# Minibinder mutations against a Streptomyces SUKH-3 protein

The target was a SUKH-3 domain-containing protein from Streptomyces, possibly just one domain of it. Its site comprised a helical stretch (L110, R111, Y114, K117), a loop running from D147 to G150, and nearby residues including R92 and Y174. All structures and binding outcomes here were computed, and none was measured.

Target sequence: MCTNALNDGSKLENLDIAIEERTDRMSAESKRPNLDDIEEALSLATSVQYGDLDVETICDKYREEGYEVTSHLHDFLEQYREITISWLYRGRSETELEISIEGALNEHPLRIAYYSKIAGKELLPVGMAFGDTTVLLSDDSDIFFGDVAGVQRVSHGFLPSMTALIADDWDKAYLIEG

Starting binder: METAEEIDEKILEAMFKILRPMKELLDFLEERIFDNGGSGIYEIIYAAVKSQKRRLDSIQMEFLKERHRREKE

Modelled complex:
């Protein structure tokens, strides 16, 4: 505690640790500028959960994999990083979609590149859905799904896409290349 | 006569078209297993189809890597 400053070396080291921990915690808690919008748009989900990874840690992991972190991706992650959304798929069974660095980097970059070719747009992986599907973000904010069966376009914008998925009101057709 | 690139694209498209009904069958079986409390023939078919899908997924990935390797040459 700060008032018990009898051991200067130990206190200074503990203070540095406490400042760093507090800064990280406040960054995670304060960094969702659109939280009210998210909760309103997702009111029909069975749950919405938020993870603690900060945006800069996530960006570093993208760079380690060879992805460029554009301002577009950075802005997306500021809003939606480490969110897990669960809903009743077709009213029957619970399923989930996550925006997460683990889900995003689960797929090989060469397959991501091929998804981009199919879609005719630059796509970046941002998460995983249904346990086996890569969630992809285009440079014009469309949401796509990529898996071994192909590429699907969900909608324009993340929250409209989640609304469409929860309502089961989206075009499930796989894109025909080129 | 088709180019090598045209042939490769047809093979990749065919792989997606083979994998698509496998995925659809797995989704269908998963719902039946969930509804019926598990075991039996549906789980056997599910495990077999899932195993083959994983093998084809792996082959598709290796094909993409080989194409990339050839394009660099």
């Amino acid at each position: 505690m700060c008032t018990n400053a009898l051991n200067d070396g130990s206190k200074l080291e503990n203070l540095d640790i406490a400042i760093e921990e507090r800064t990280d915690r406040m960054s995670a808690e304060s960094k969702r500028p659109n939280l009210d919008d998210i909760e309103e748009a997702l009111s029909l989900a069975t749950s919405v959960q938020y993870g603690d990874l900060d945006v800069e840690t996530i960006c570093d992991k993208y760079r380690e994999e060879g992805y460029e972190v554009t301002s577009h991706l950075h802005d997306f992650l500021e809003q939606y990083r480490e969110i897990t959304i669960s809903w009743l798929y077709r009213g029957r069974s619970e399923t989930e979609l996550e925006i997460s660095i683990e889900g995003a980097l689960n797929e090989h970059p060469l397959r991501i590149a091929y998804y981009s070719k199919i879609a005719g747009k630059e796509l970046l992986p941002v998460g995983m859905a249904f346990g086996d599907t890569t969630v992809l973000l285009s440079d014009d904010s469309d949401i796509f799904f990529g898996d071994v069966a192909g590429v699907q376009r969900v909608s324009h914008g993340f929250l409209p896409s989640m609304t469409a998925l929860i309502a089961d009101d989206w075009d499930k057709a796989y894109l025909i290349e080129g | 006569m088709e180019t090598a690139e045209e042939i490769d694209e047809k093979i990749l498209e065919a792989m997606f078209k083979i994998l698509r009904p496998m995925k659809e069958l797995l989704d269908f079986l998963e719902e039946r297993i969930f509804d019926n409390g598990g075991s039996g023939i549906y789980e056997i078919i599910y495990a077999a189809v899932k195993s083959q899908k994983r093998r084809l997924d792996s082959i598709q990935m290796e094909f993409l890597k080989e194409r990339h390797r050839r394009e660099k040459e």

The 73-residue binder met the site with two helices, the first through residues such as F16, R20 and K23, the second through D57, Q60 and L64. Residue numbers above 73 always belong to the target. Each mutant was made from, and compared with, the best design so far, called the parent.

## 1. L19G+F34E

In the first helix, L19 lay against target V148 and F34 grazed R92. Once L19G+F34E was in the sequence, predicted affinity was much higher, and this mutant became the parent. Neither new residue made much contact, but binder K53 gained a salt bridge to D132, and L56 and Q60 engaged V148. Removing the leucine may have let the second helix settle against the loop, though neither mutation was tested alone.

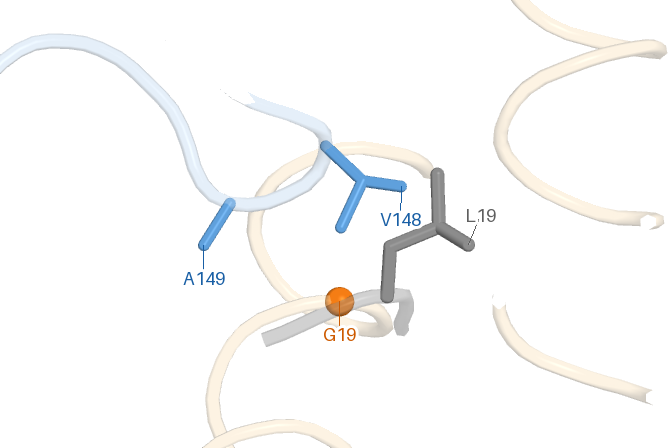
L19G beside target V148 and A149, with the old side chain in gray, the new in orange and target residues in blue. These views use one predicted model apiece and draw its polar contacts as dashes; only those that persist from model to model count as bonds in the text.

## 2. E31A

Binder E31 formed a salt bridge with target R90. Swapping in alanine left predicted binding about the same. A31 had no lasting contact, suggesting that the bridge contributed little.

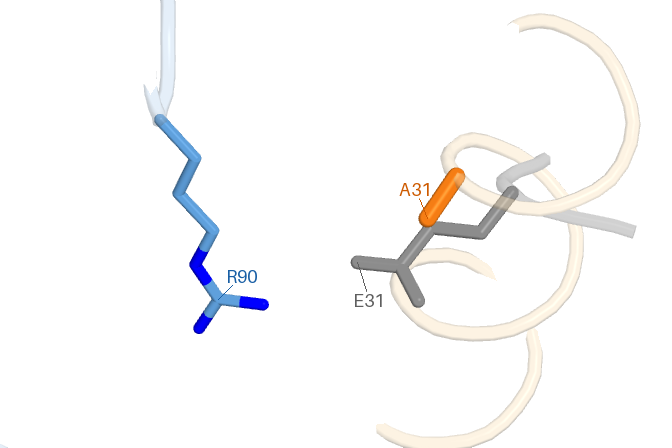
E31A with target R90.

## 3. D35E

Binder D35 paired with target R92. The modelled verdict on D35E was an equivalent binder. Glutamate kept the charge but lost the salt bridge, so that particular pairing seemed dispensable.

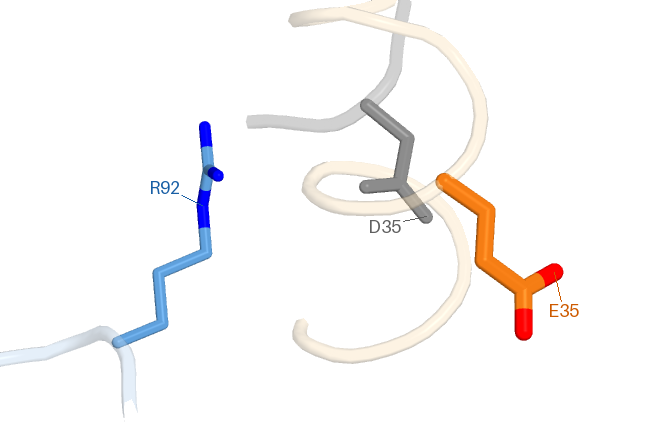
D35E with target R92.

## 4. D27E+K65I

D27 had no lasting contact, and K65 brushed target H108 and L110. With D27E+K65I in place, predicted affinity rose, and both mutations were carried forward. E27 hydrogen-bonded to Y89 and formed a salt bridge with R90, while I65 remained marginal. Glutamate's extra reach was the likelier explanation, but it was not isolated.

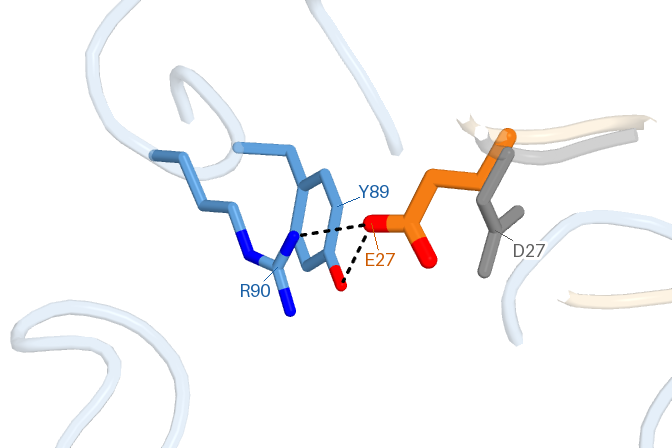
D27E with target Y89 and R90.

## 5. M61Q+L64V

In the second helix, M61 rested on target H108, and L64 on R111 and Y114. Swapping in M61Q+L64V gave a weaker predicted binder. Q61 still met H108, but V64 shifted to L110. The shorter valine may have covered the target helix less well.

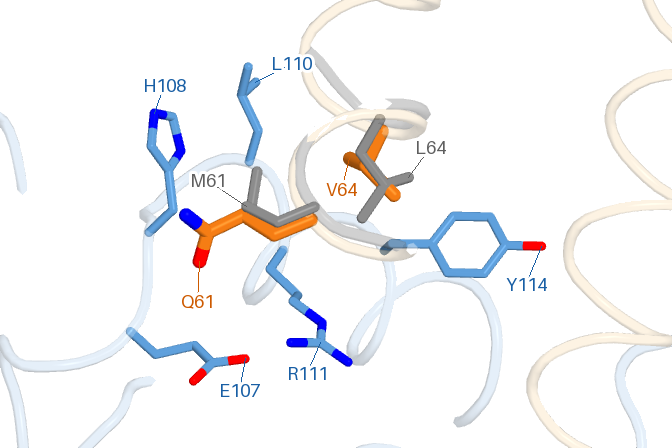
M61Q+L64V with target H108, L110, R111 and Y114.

## 6. D35Q+K53F

D35 paired with target R92, while K53 paired with D132 and touched V148. The computed verdict on D35Q+K53F was a severely impaired binder. Both salt bridges went, as did hydrogen bonds from binder K23 and Q60, and F53 lay on V148 and A149. Since D35E had lost its bridge harmlessly, replacing the lysine was the stronger suspect, although neutralizing position 35 could also have mattered.

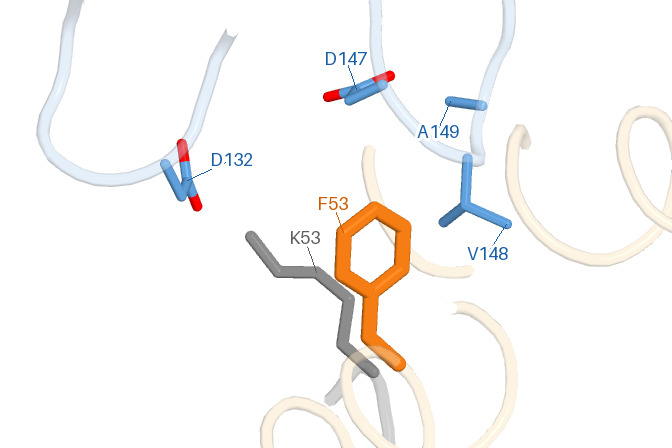
K53F with target D132, D147, V148 and A149.

## 7. D35N+L56F

Alongside the D35 bridge to target R92, binder L56 sat against V148. Once D35N+L56F was introduced, predicted affinity fell. N35 and F56 only grazed those partners. A poorly fitting ring or the loss of negative charge near R92 could have been responsible.

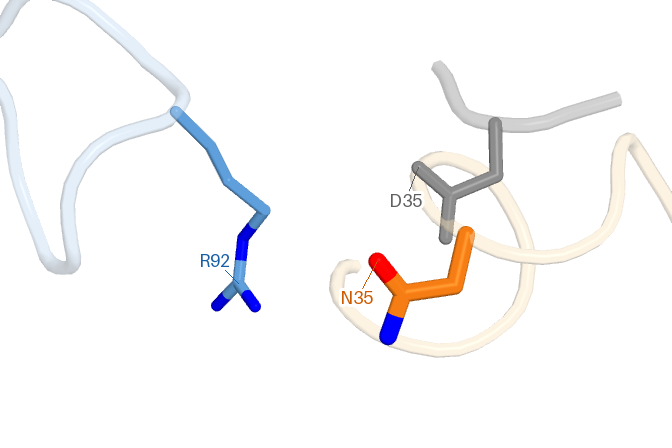
D35N with target R92.

## 8. F16A+D57E

F16 covered target Y114 and V148 to G150. D57 touched V148 and held R111 by a salt bridge and a backbone hydrogen bond. Swapping in F16A+D57E left an equally good binder in the prediction. A16 touched only A149, and E57 lost the bridge but kept its other contacts. Neither the ring nor that bridge appeared essential.

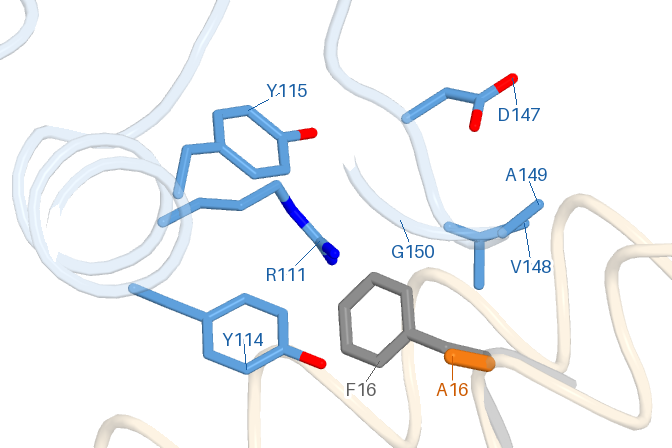
F16A with target Y114 and the D147 to G150 loop.

## 9. L12F+K23M

L12 leaned on target Y114, while K23 paired with D147 and hydrogen-bonded to Y174. L12F+K23M came out as an impaired binder in the model. F12 still met Y114, but M23 merely rested on D147 and V148. Losing the lysine's polar interactions was a plausible cause, though the bulkier F12 could have contributed.

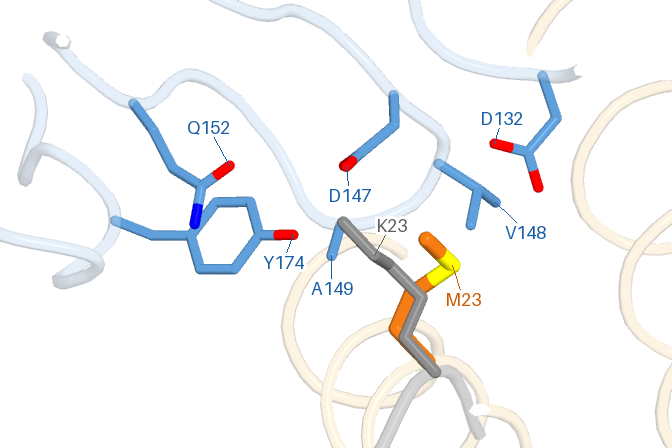
K23M with target D147, V148 and Y174.

## 10. L12V+L64V

Both binder leucines touched target Y114, and L64 also touched R111. With L12V+L64V in the sequence, predicted affinity was lower. The valines still reached Y114, but position 64 again traded R111 for L110. Leucine may fill this space better, and valine is also less favorable in helices.

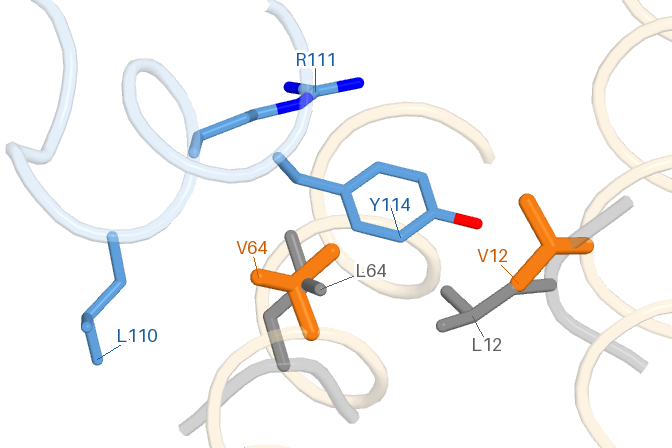
L12V+L64V with target L110, R111 and Y114.

## 11. K23R+E31N

K23 linked target D147 and Y174, while E31 now only brushed R90 and R92. Swapping in K23R+E31N weakened predicted binding. R23 kept D147 and added D132 and T133 but lost the Y174 hydrogen bond, and N31 made little contact. Given the earlier tolerance of E31A, this suggested that position 23 needed lysine's geometry as well as its charge.

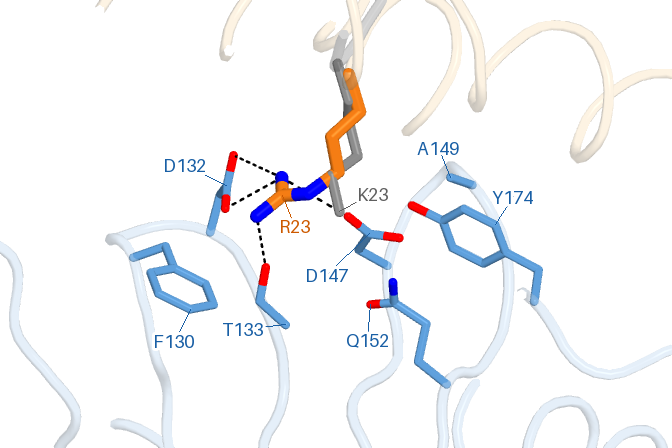
K23R with target D132, T133, D147 and Y174.

## 12. K53Q+Q60L

K53 paired with target D132, and Q60 hydrogen-bonded to both R111 and the V148 backbone. The modelled verdict on K53Q+Q60L was an impaired binder. The replacements kept only packing contacts, Q53 with V148 and L60 with R111. Binder K50 took over the D132 bridge, which hinted that Q60's hydrogen bonds were the greater loss.

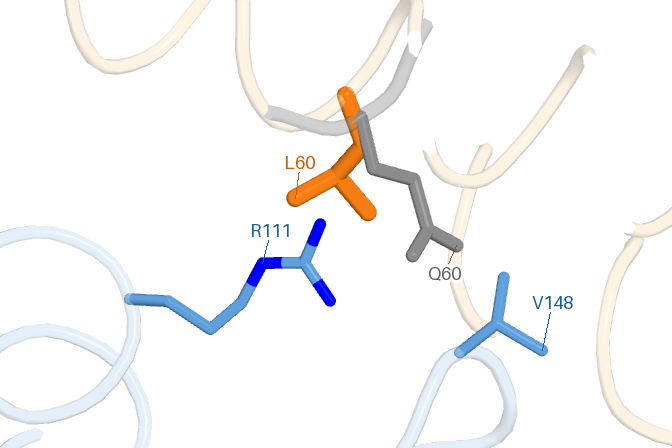
Q60L with target R111 and V148.

## 13. H68N

Late in the second helix, H68 rested on target L110. Once H68N was in the sequence, predicted affinity was essentially unchanged. Asparagine kept the contact, which apparently required no ring.

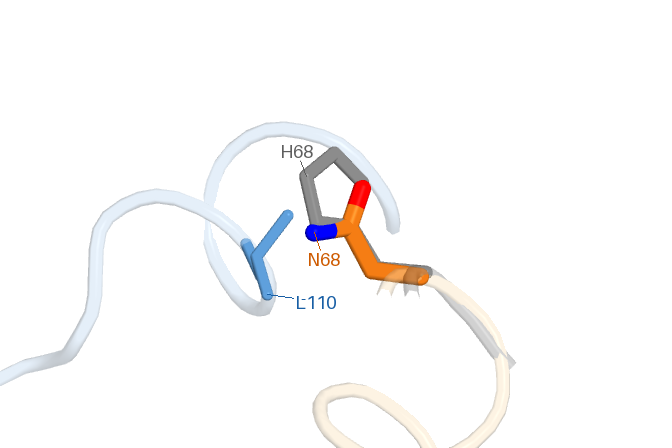
H68N with target L110.

## 14. F16L

F16 spanned target Y114 and the loop from V148 to G150. Swapping in leucine left predicted binding about as strong. L16 kept all of these but V148, so a smaller nonpolar side chain seemed sufficient.

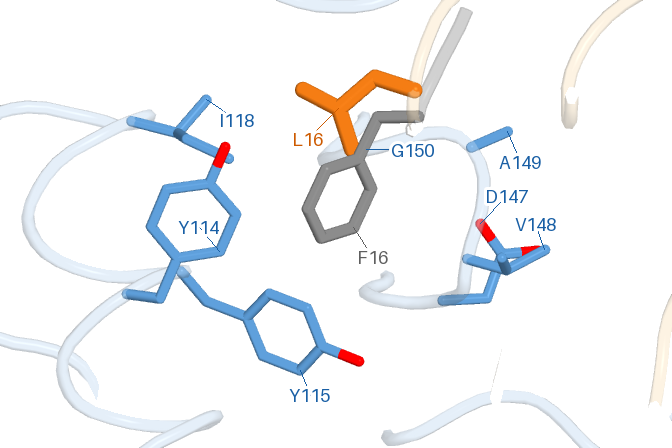
F16L with target Y114, V148, A149 and G150.

## 15. R20L+Q60P

R20 hydrogen-bonded to the target's A149 backbone and lay on Y174, while Q60 linked R111 and V148. R20L+Q60P was predicted to be a severely impaired binder. The model could not place it reliably, so its contacts were unknown. Neither new side chain could hydrogen-bond, and proline may also have disrupted the second helix.

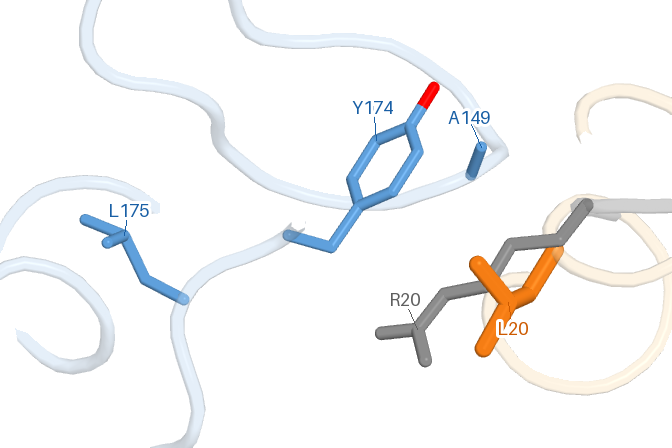
R20L with target A149, Y174 and L175.

## 16. F16E

F16 occupied the largely nonpolar patch between target Y114 and A149. With F16E in place, predicted affinity dropped. E16 kept most contacts and hydrogen-bonded to Y114, while binder E9 lost its own bond to that tyrosine. That loss had also accompanied the tolerated alanine and leucine, so placing a charge in this patch was the likelier problem.

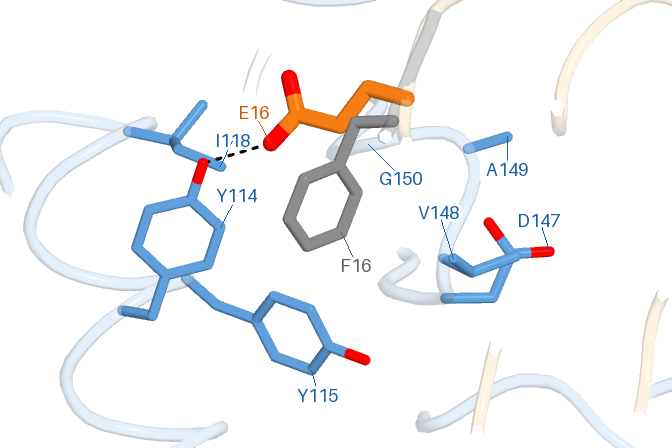
F16E with target Y114, V148, A149 and G150.

## 17. R20H+D57E

R20 touched target A149 and Y174, and D57 engaged R111 and V148. Swapping in R20H+D57E left a comparable predicted binder. H20 kept only Y174, and E57 again gave up its salt bridge. The A149 hydrogen bond thus looked optional, pointing toward proline as the main problem in mutant 15.

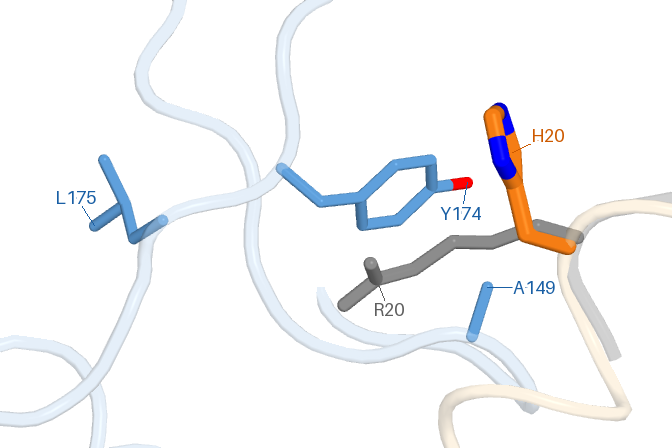
R20H with target A149, Y174 and L175.

## 18. M61T

Binder M61 lay against target H108. The computed verdict on M61T was an improved binder, and it became the parent. T61 kept H108 and added a hydrogen bond to R111, while binder F16 gained contact with R111 and I65 with H108. Threonine's short hydroxyl-bearing side chain probably suited this spot, since the longer Q61 had made no such bond.

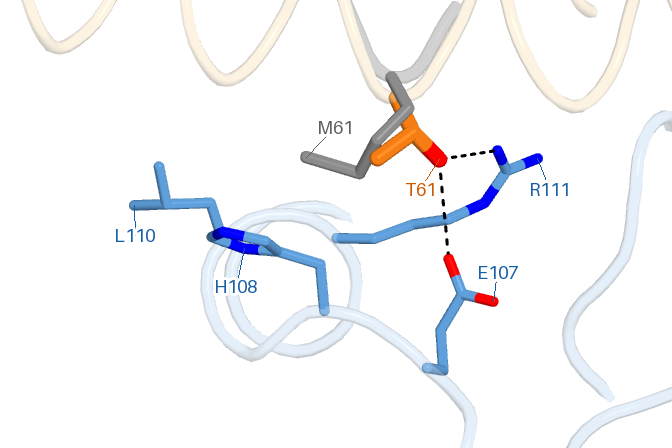
M61T with target E107, H108, L110 and R111.

## The resulting design

The best design carried L19G+D27E+F34E+M61T+K65I. It had a confidently modelled interface and was predicted to bind far better than the start.

Final sequence: METAEEIDEKILEAMFKIGRPMKELLEFLEERIEDNGGSGIYEIIYAAVKSQKRRLDSIQTEFLIERHRREKE

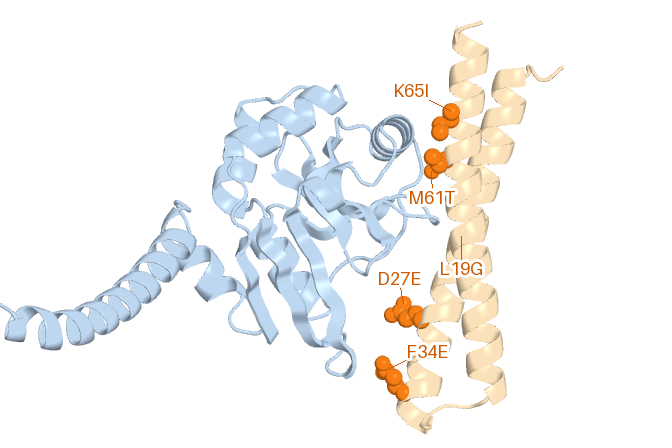
The whole final complex, with the target in pale blue, the binder in pale orange and side chains that differ from the start as orange spheres.

## What this target wants

The predictions favored a binder that engaged both target R111 and the loop around V148. Q60 linked the two with hydrogen bonds, T61 added another to R111, and leucines at 12, 56 and 64 covered Y114 and V148. Lysines at 23 and 53 matched the target's D147 and D132, and glutamate at 27 reached Y89 and R90. Glycine at 19 with glutamate at 34 brought the largest predicted gain. Of these preferences, only T61 was tested alone.

Position 16 accepted nonpolar side chains of varied size, and positions 20, 31, 35, 57 and 68 tolerated some change. The predictions argued against glutamate at 16 and, from paired mutations, against proline or leucine at 60, valine at 64, replacing either lysine, and neutralizing D35.